Side-chain replacements in a minibinder against a Clostridium heme-binding protein

A tryptophan near the end of the target chain marked one edge of the site studied here, a helical surface on a heme-binding protein from Clostridium, where a 66-residue, three-helix minibinder was modelled. All structures and effects on binding were computed rather than measured, and the predictions may be mistaken.

Target sequence: MIDLNENKYLNLKIATHVIEAVQQIANNYGTPVVIAIANEWGTPIAIHFMDEALPASFDIALNKAYTSATVRLSTEEIRELSRDGGELFGINNSNNNKIVSFPGGFTLKINEKVVGGVGVSGGTAKYDNELAFLAKEIYGEVIKWMITQN

Starting binder sequence: SLLELLQEAGGTPEEQAAAFRQWQEQLVAEYQAENGPTDEEETQELLDRSMIVGERIIDVVEKIQQ

Predicted starting complex, target first:
């Protein structure tokens, strides 16, 4: 079990590099996005607004990172649980309407423990969700490497 | 883990490429488990993007080391 300073594994340096990696992927596919990473309390660590990304996506990406970090589910999972008649129906009105119940947000984890969240907004729901998923995967790979080096 | 697969693989370019392809398959499977089935076009897009992702993982690791 990791019992070190959690700031070692999710901080500005790591968040910024993960976001930059996602930016390069988005640049290759031509649709600019906003990419945000938040800590386990939902506090933003970093956000990059790619040039020409939709202005509305600033808050949306922040809220996807917040939602994933604090509800501890992807925003796609929350969509599934919040369908009409579902257990979390109406959750999008909680927390001053900061809870996002549509794709594009994922948890960031160390050994199954949620330590933060990432959110992407700017393209279609599918595009945003794929980039957020890849951000999570990049983070997970980096963390696995860091753990094996210590 | 991509880096674990690459480290455990043999040192030839072909062995390294095979480990990378294994990681790509795992990435697609994980995406499908978390986000539902993907059609052929969506799967191919994910595979294409995974090449870039692998390069970005290595780059991020190198930057954090420094």
């Amino acid at each position: 079990m990791i019992d070190l300073n959690e700031n070692k594994y999710l901080n500005l340096k790591i968040a910024t590099h993960v976001i930059e990696a996602v930016q390069q992927i988005a640049n290759n596919y031509g649709t600019p996005v906003v990419i945000a990473i938040a800590n386990e309390w939902g506090t933003p660590i970093a956000i990059h607004f790619m040039d020409e990304a939709l202005p509305a996506s600033f808050d949306i990406a922040l809220n996807k990172a917040y939602t994933s970090a604090t509800v501890r589910l992807s925003t796609e999972e929350i969509r599934e649980l919040s369908r009409d008649g579902g257990e979390l129906f109406g959750i999008n009105n909680s927390n001053n309407n900061k809870i996002v119940s549509f794709p594009g947000g994922f948890t960031l984890k160390i050994n199954e423990k949620v330590v933060g969240g990432v959110g992407v907004s700017g393209g279609t729901a599918k595009y945003d969700n794929e980039l957020a998923f890849l951000a999570k995967e990049i983070y997970g790979e980096v963390i696995k490497w860091m753990i094996t080096q210590n | 883990s991509l880096l674990e697969l690459l480290q455990e693989a043999g040192g030839t370019p072909e062995e390294q490429a095979a480990a990378f392809r294994q990681w790509q398959e795992q990435l697609v499977a994980e995406y499908q488990a978390e986000n539902g089935p993907t059609d052929e076009e969506e799967t191919q897009e994910l595979l294409d993007r995974s090449m870039i992702v692998g390069e970005r993982i290595i780059d991020v690791v190198e930057k954090i080391q420094q």

The binder's third helix lay along the target, from Lys126 and Glu130, past Ile25 and Ile138, to His17, Val142 and the tryptophan, Trp145. Its first two helices reached target Glu141 and neighbouring residues. Each mutant was made from the running best, initially the starting design, and compared with it.

W23M/E34M was predicted to diminish binding. Binder Trp23, in the second helix, had donated a hydrogen bond to target Glu141, against which methionine could only pack. Met34 exchanged a salt bridge with target Lys136 for packing on Phe106 and Phe133, and the backbone hydrogen bond from binder Leu2 to Glu141 also disappeared. The lost polar pairings may have outweighed the new packing.

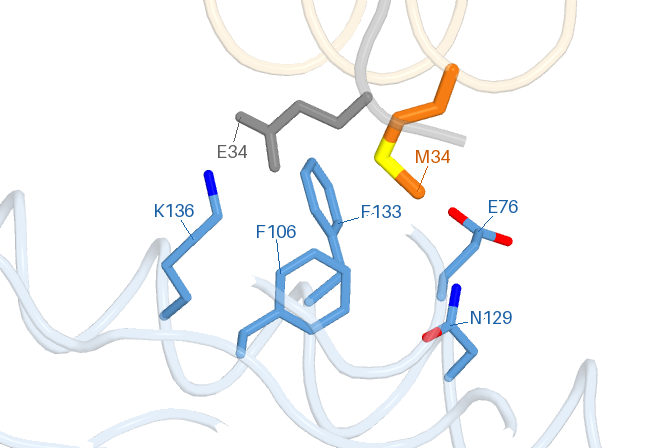
E34M near target Phe106, Phe133 and Lys136, with the old side chain gray, the new one orange and target residues blue. Only one of the repeated predictions is pictured each time, with dashes for its possible hydrogen bonds; the text goes by what most predictions agree on, which may be fewer bonds.

E42A/L46M, in the third helix, was predicted to be tolerated. Binder Glu42 had packed on target Lys126, and Leu46 had only grazed Leu134. Neither new side chain held a steady contact, suggesting that the original ones contributed little. The starting design was retained.

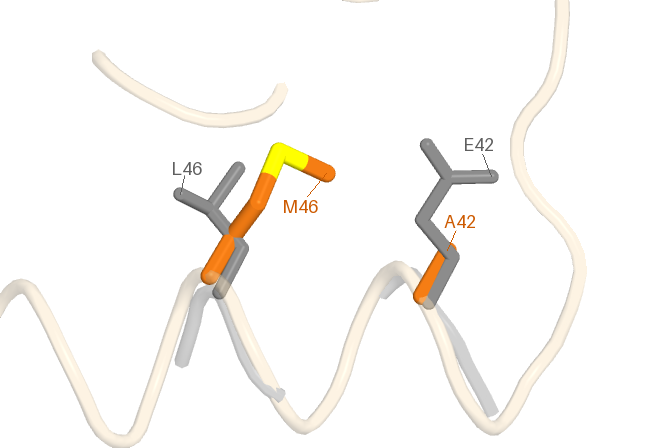
E42A/L46M, with the old binder laid onto the new pose and no target residue near enough to draw.

V60S was predicted to diminish binding sharply. Binder Val60, in the third helix, had packed between target His17 and Val142, whereas serine made no lasting contact. A small, polar side chain probably left this largely nonpolar hollow underfilled.

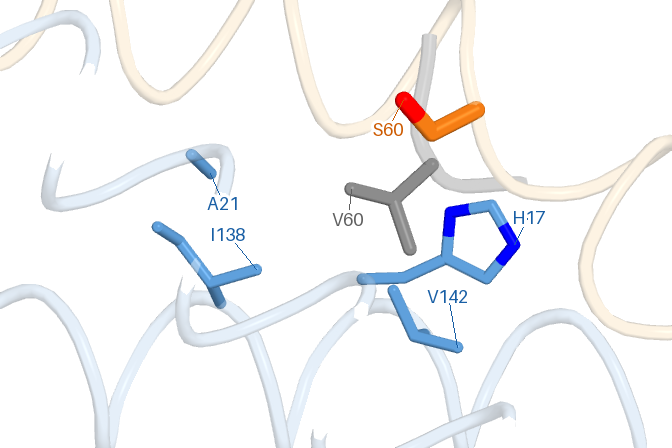
V60S among target His17, Ala21, Ile138 and Val142.

Q65M left predicted binding essentially unchanged and was not kept. Near the binder's C terminus, glutamine had rested on target Trp145, while methionine lay against Gln149 instead, apparently an even trade.

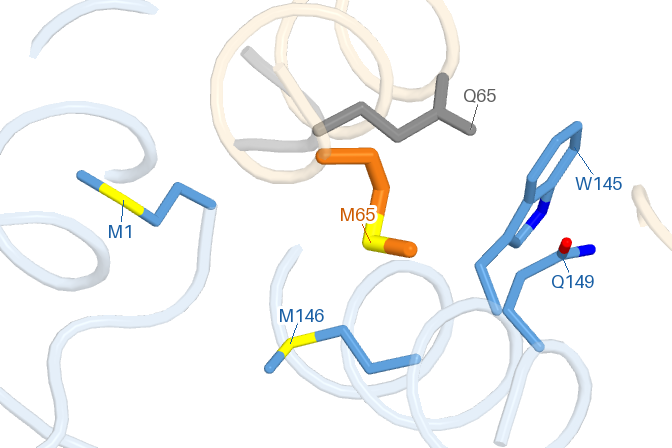
Q65M beside target Trp145, Met146 and Gln149.

V60I was predicted to boost binding and became the running best. Binder Ile60 touched the same target residues as valine had, His17 and Val142. Its extra carbon probably filled the space more completely, an interpretation consistent with the penalty for serine.

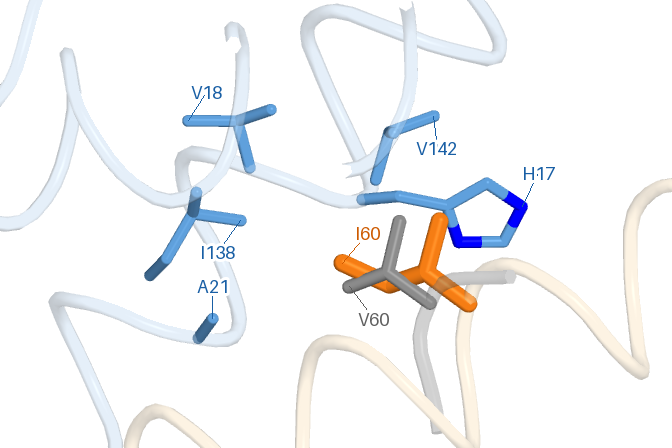
V60I among target His17, Val18, Ala21, Ile138 and Val142.

R56W was predicted to be severely damaging. Binder Arg56, midway along the third helix, had packed on target Ala21 and hydrogen-bonded to Gln24. Tryptophan packed on both and on Glu20, but formed no such bond. The rigid double ring may have fitted poorly where a flexible chain had lain, although the contacts did not fully explain so large an effect.

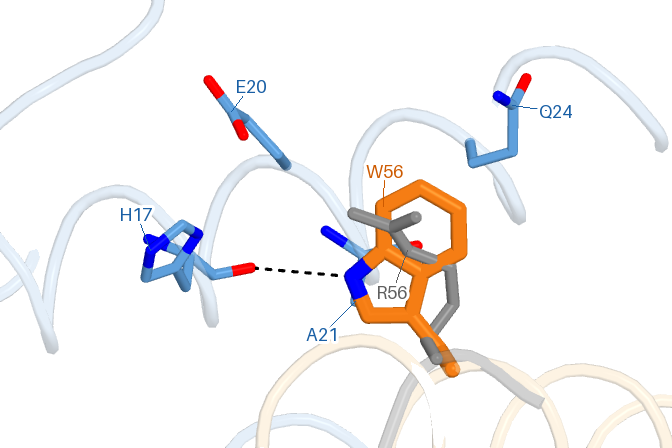
R56W near target His17, Glu20, Ala21 and Gln24.

For E4Q/Y31H/E42I/R49A, the prediction was little net change, and the running best stood. Binder Ala49 gave up arginine's salt bridge to target Glu130 and most of its packing on Ile25, Tyr29, Tyr127 and Leu134. Ile42 still packed on target Lys126 without a salt bridge, and Gln4 lost a faint touch on Thr148. Binder His31 kept tyrosine's packing and added a hydrogen bond to Glu130. Either gains offset losses, or these salt bridges mattered little.

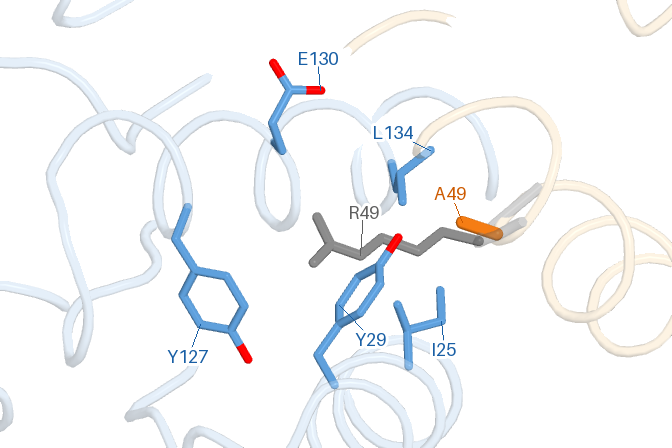
R49A near target Ile25, Tyr29, Tyr127, Glu130 and Leu134.

I52W was predicted to diminish binding. In the third helix, binder Ile52 had packed on target Gln24, Ile25, Asn28 and Tyr29. Tryptophan lost Gln24 and found no new partner, which suggested that the compact aliphatic chain matched this surface better.

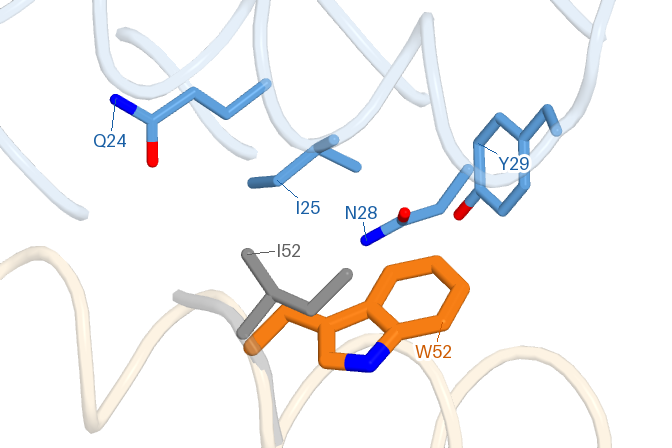
I52W against target Gln24, Ile25, Asn28 and Tyr29.

S1N/N35R was predicted to be highly damaging. At the binder's N terminus, Asn1 formed a hydrogen bond to target Glu141, which serine had merely brushed. In the second helix, Arg35 traded a hydrogen bond with target Asn129 for a salt bridge with Glu76. Binder Leu27 and Tyr31 lost packing on target Phe133 and Glu130, respectively, perhaps reflecting a less snug helix, but the contacts offered no clear cause.

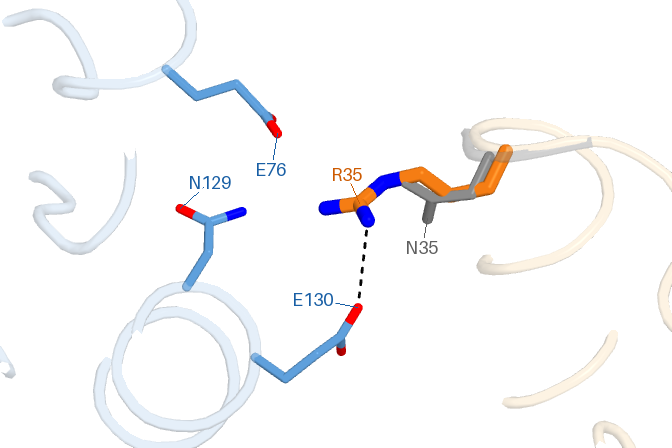
N35R near target Glu76, Asn129 and Glu130, with the old binder laid onto the new pose.

A steep fall in binding was predicted for S1K/E42P, which could not be placed reliably on the target. Binder Ser1 had lain loosely by target Glu141 and Lys144, and Glu42 had paired with Lys126. Since mutants carrying Ala42 or Ile42 had been tolerated, loss of that pairing was an unlikely cause. Proline may have distorted the third helix, though a contribution from Lys1 could not be excluded.

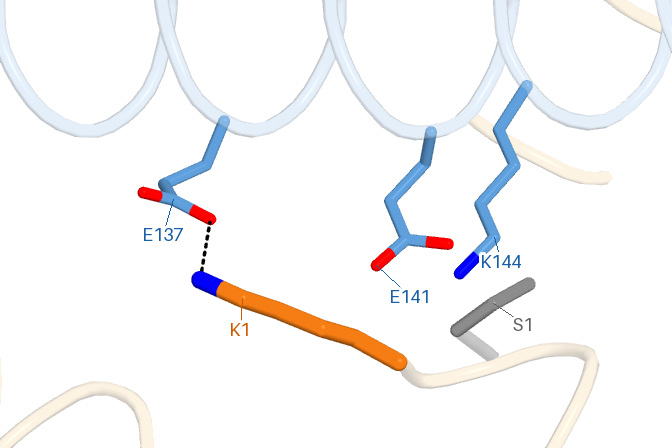
S1K near target Glu137, Glu141 and Lys144.

E42R/Q65F was predicted to diminish binding greatly. Binder Arg42 gained a salt bridge to target Glu130 but placed a positive charge beside Lys126, formerly the partner of Glu42. Phe65 extended glutamine's contact with target Trp145 to Met146 and Gln149, while binder Ile64 lost its hold on Trp145. Charge repulsion, crowding by the ring, or both may have been responsible.

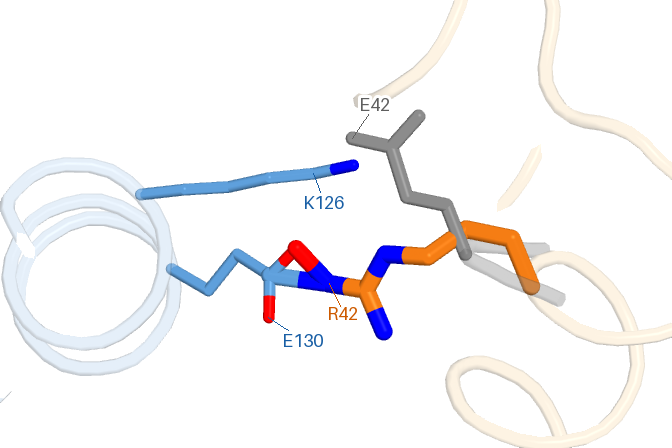
E42R beside target Lys126 and Glu130.

Q65W was predicted to be damaging. Binder Trp65 packed on target Gln149 instead of Trp145, as the tolerated methionine had, but here binder Ile64 also lost contact with Trp145. The same loss had accompanied Phe65, suggesting that an aromatic ring at this position disturbed its neighbour's packing.

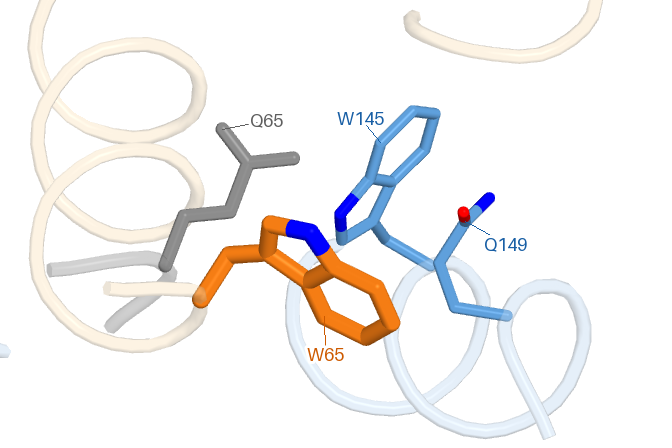
Q65W beside target Trp145 and Gln149.

L2D/L3P was predicted to diminish binding drastically, and no dependable bound arrangement emerged. In the first helix, binder Leu2 had supplied a backbone hydrogen bond to target Glu141, and Leu3 had packed on Trp145. Aspartate would bring a like charge toward Glu141, while proline would shorten the nonpolar side chain and remove a backbone hydrogen-bond donor. Either could have unsettled this end of the interface.

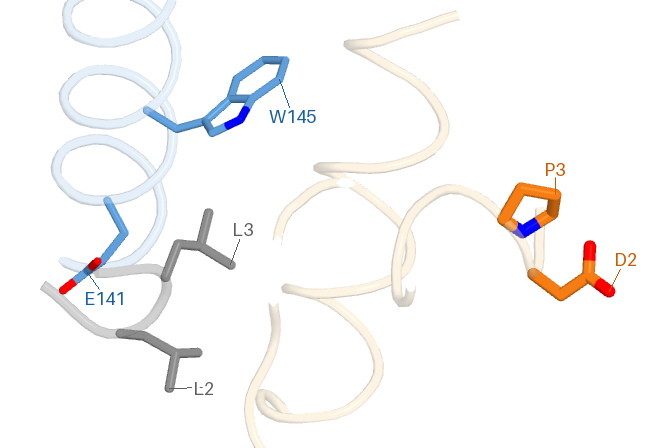
L2D/L3P near target Glu141 and Trp145, with the mutant laid onto the earlier design's pose.

I57V/I64L was predicted to be advantageous and was carried forward as the running best. In the third helix, binder Val57 kept isoleucine's contacts with target Ile138 and Glu141 and added Val142. Leu64 reached target Lys13 and His17 as well as Trp145, its predecessor's partner. The binder shifted, so that Leu2 and Trp23 packed on target Glu141 while Leu27 left Phe133 and Glu137. Together, the reshaped side chains may have seated the helix more closely.

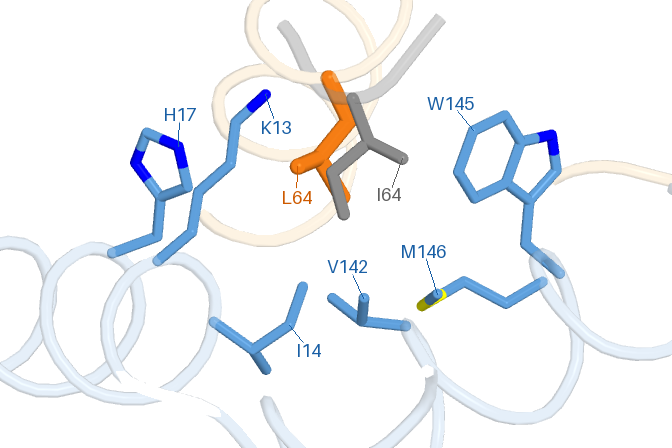
I64L among target Lys13, Ile14, His17, Val142 and Trp145.

E4M/L64R was predicted to be very damaging. Binder Met4 lost the packing that glutamate now made on target Thr148. Arg64 touched target Trp145 and Met146 but abandoned Lys13 and His17, and the binder moved again. A long cationic chain was plausibly ill suited to leucine's niche beside a target lysine, although its effect was not isolated.

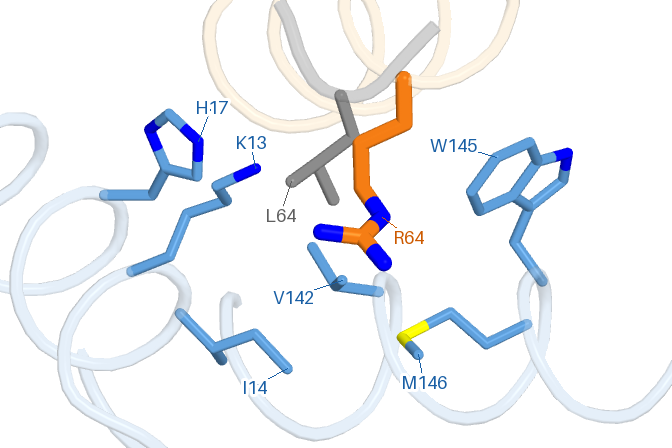
L64R among target Lys13, His17, Val142, Trp145 and Met146.

L3M/M51Q/R56K/D59E was predicted to boost binding, and all four replacements entered the running best. Binder Met3 packed on target Trp145 as leucine had. Lys56 reproduced arginine's packing on target Ala21, Ile25 and Ile138 and its hydrogen bond to Gln24. Binder position 51 remained without a steady contact, and Glu59 newly skimmed Gln24. These nearly unchanged contacts did not explain the gain or single out any replacement.

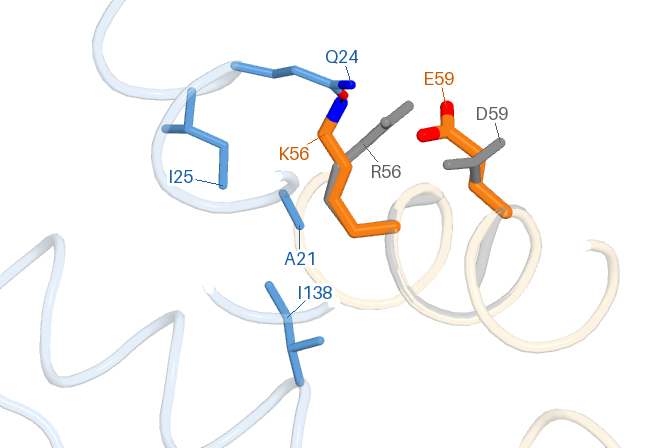
R56K and D59E near target Ala21, Gln24, Ile25 and Ile138.

K56Y/Q65K was predicted to be tolerated, without benefit, and was not adopted. Binder Tyr56 lost the hydrogen bond to target Gln24 but packed against it, retaining Ala21, Ile25 and Ile138. Lys65 rested on target Trp145 as glutamine had. The hydrogen bond thus seemed dispensable, and the earlier penalty for Trp56 more likely reflected that side chain's shape or the earlier pose.

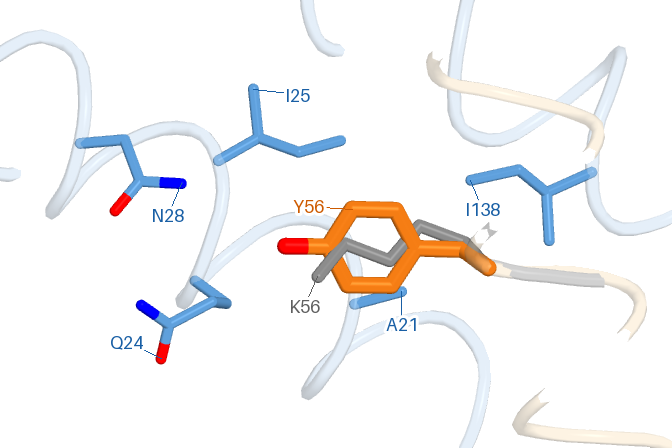
K56Y near target Ala21, Gln24, Ile25, Asn28 and Ile138.

L2E/R49H was predicted to diminish binding. Binder Glu2 kept the backbone hydrogen bond to target Glu141 but exchanged leucine's packing for a close approach of like charges. His49 replaced the salt bridge to target Glu130 with a hydrogen bond and lost Phe133 while keeping Leu134. Because a mutant carrying Ala49 had been tolerated, repulsion at position 2 seemed the likelier cause, though the two were not separated.

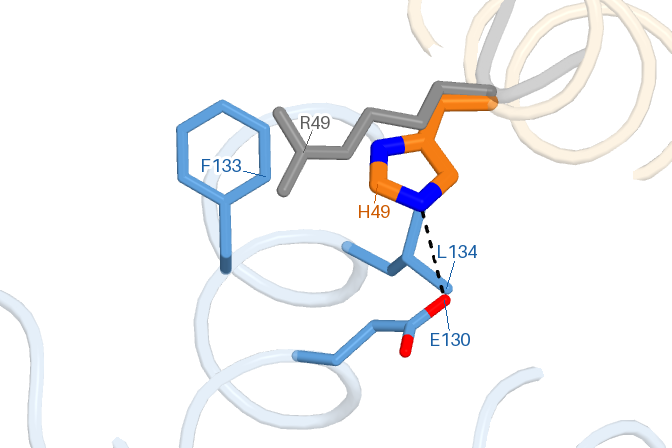
R49H near target Glu130, Phe133 and Leu134.

The best design overall carried L3M/M51Q/R56K/I57V/D59E/V60I/I64L. It was predicted to bind far better than the starting design, and its interface was modelled with confidence.

Final binder sequence: SLMELLQEAGGTPEEQAAAFRQWQEQLVAEYQAENGPTDEEETQELLDRSQIVGEKVIEIVEKLQQ

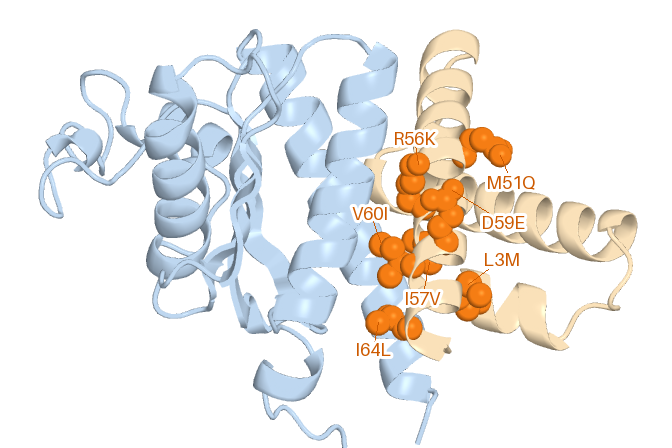
The whole final complex, with the target pale blue, the binder pale orange and side chains that differ from the start shown as orange spheres.

The predictions favored closely fitting aliphatic side chains along the binder's third helix. The clearest case was isoleucine at position 60, between target His17 and Val142. Valine at 57 against target Ile138 and Val142 and leucine at 64 against Lys13, His17 and Trp145 were favored as a pair, and isoleucine was preferred to tryptophan at 52, over Ile25. Binder position 56 accepted arginine, lysine or tyrosine along target Ala21 and Ile25. The best design also covered target Trp145 with Met3, Val61 and Gln65, and gave Glu141 hydrogen bonds from Trp23 and the backbone of Leu2. Salt bridges from binder positions 42 and 49 appeared less important.

The predictions argued against serine at binder position 60 and tryptophan at 52, 56 or 65. With less certainty, because they were tested only alongside other replacements, they also disfavored proline at 3 or 42, an acidic residue at 2 beside target Glu141, and arginine at 42 or 64 near the target's lysines.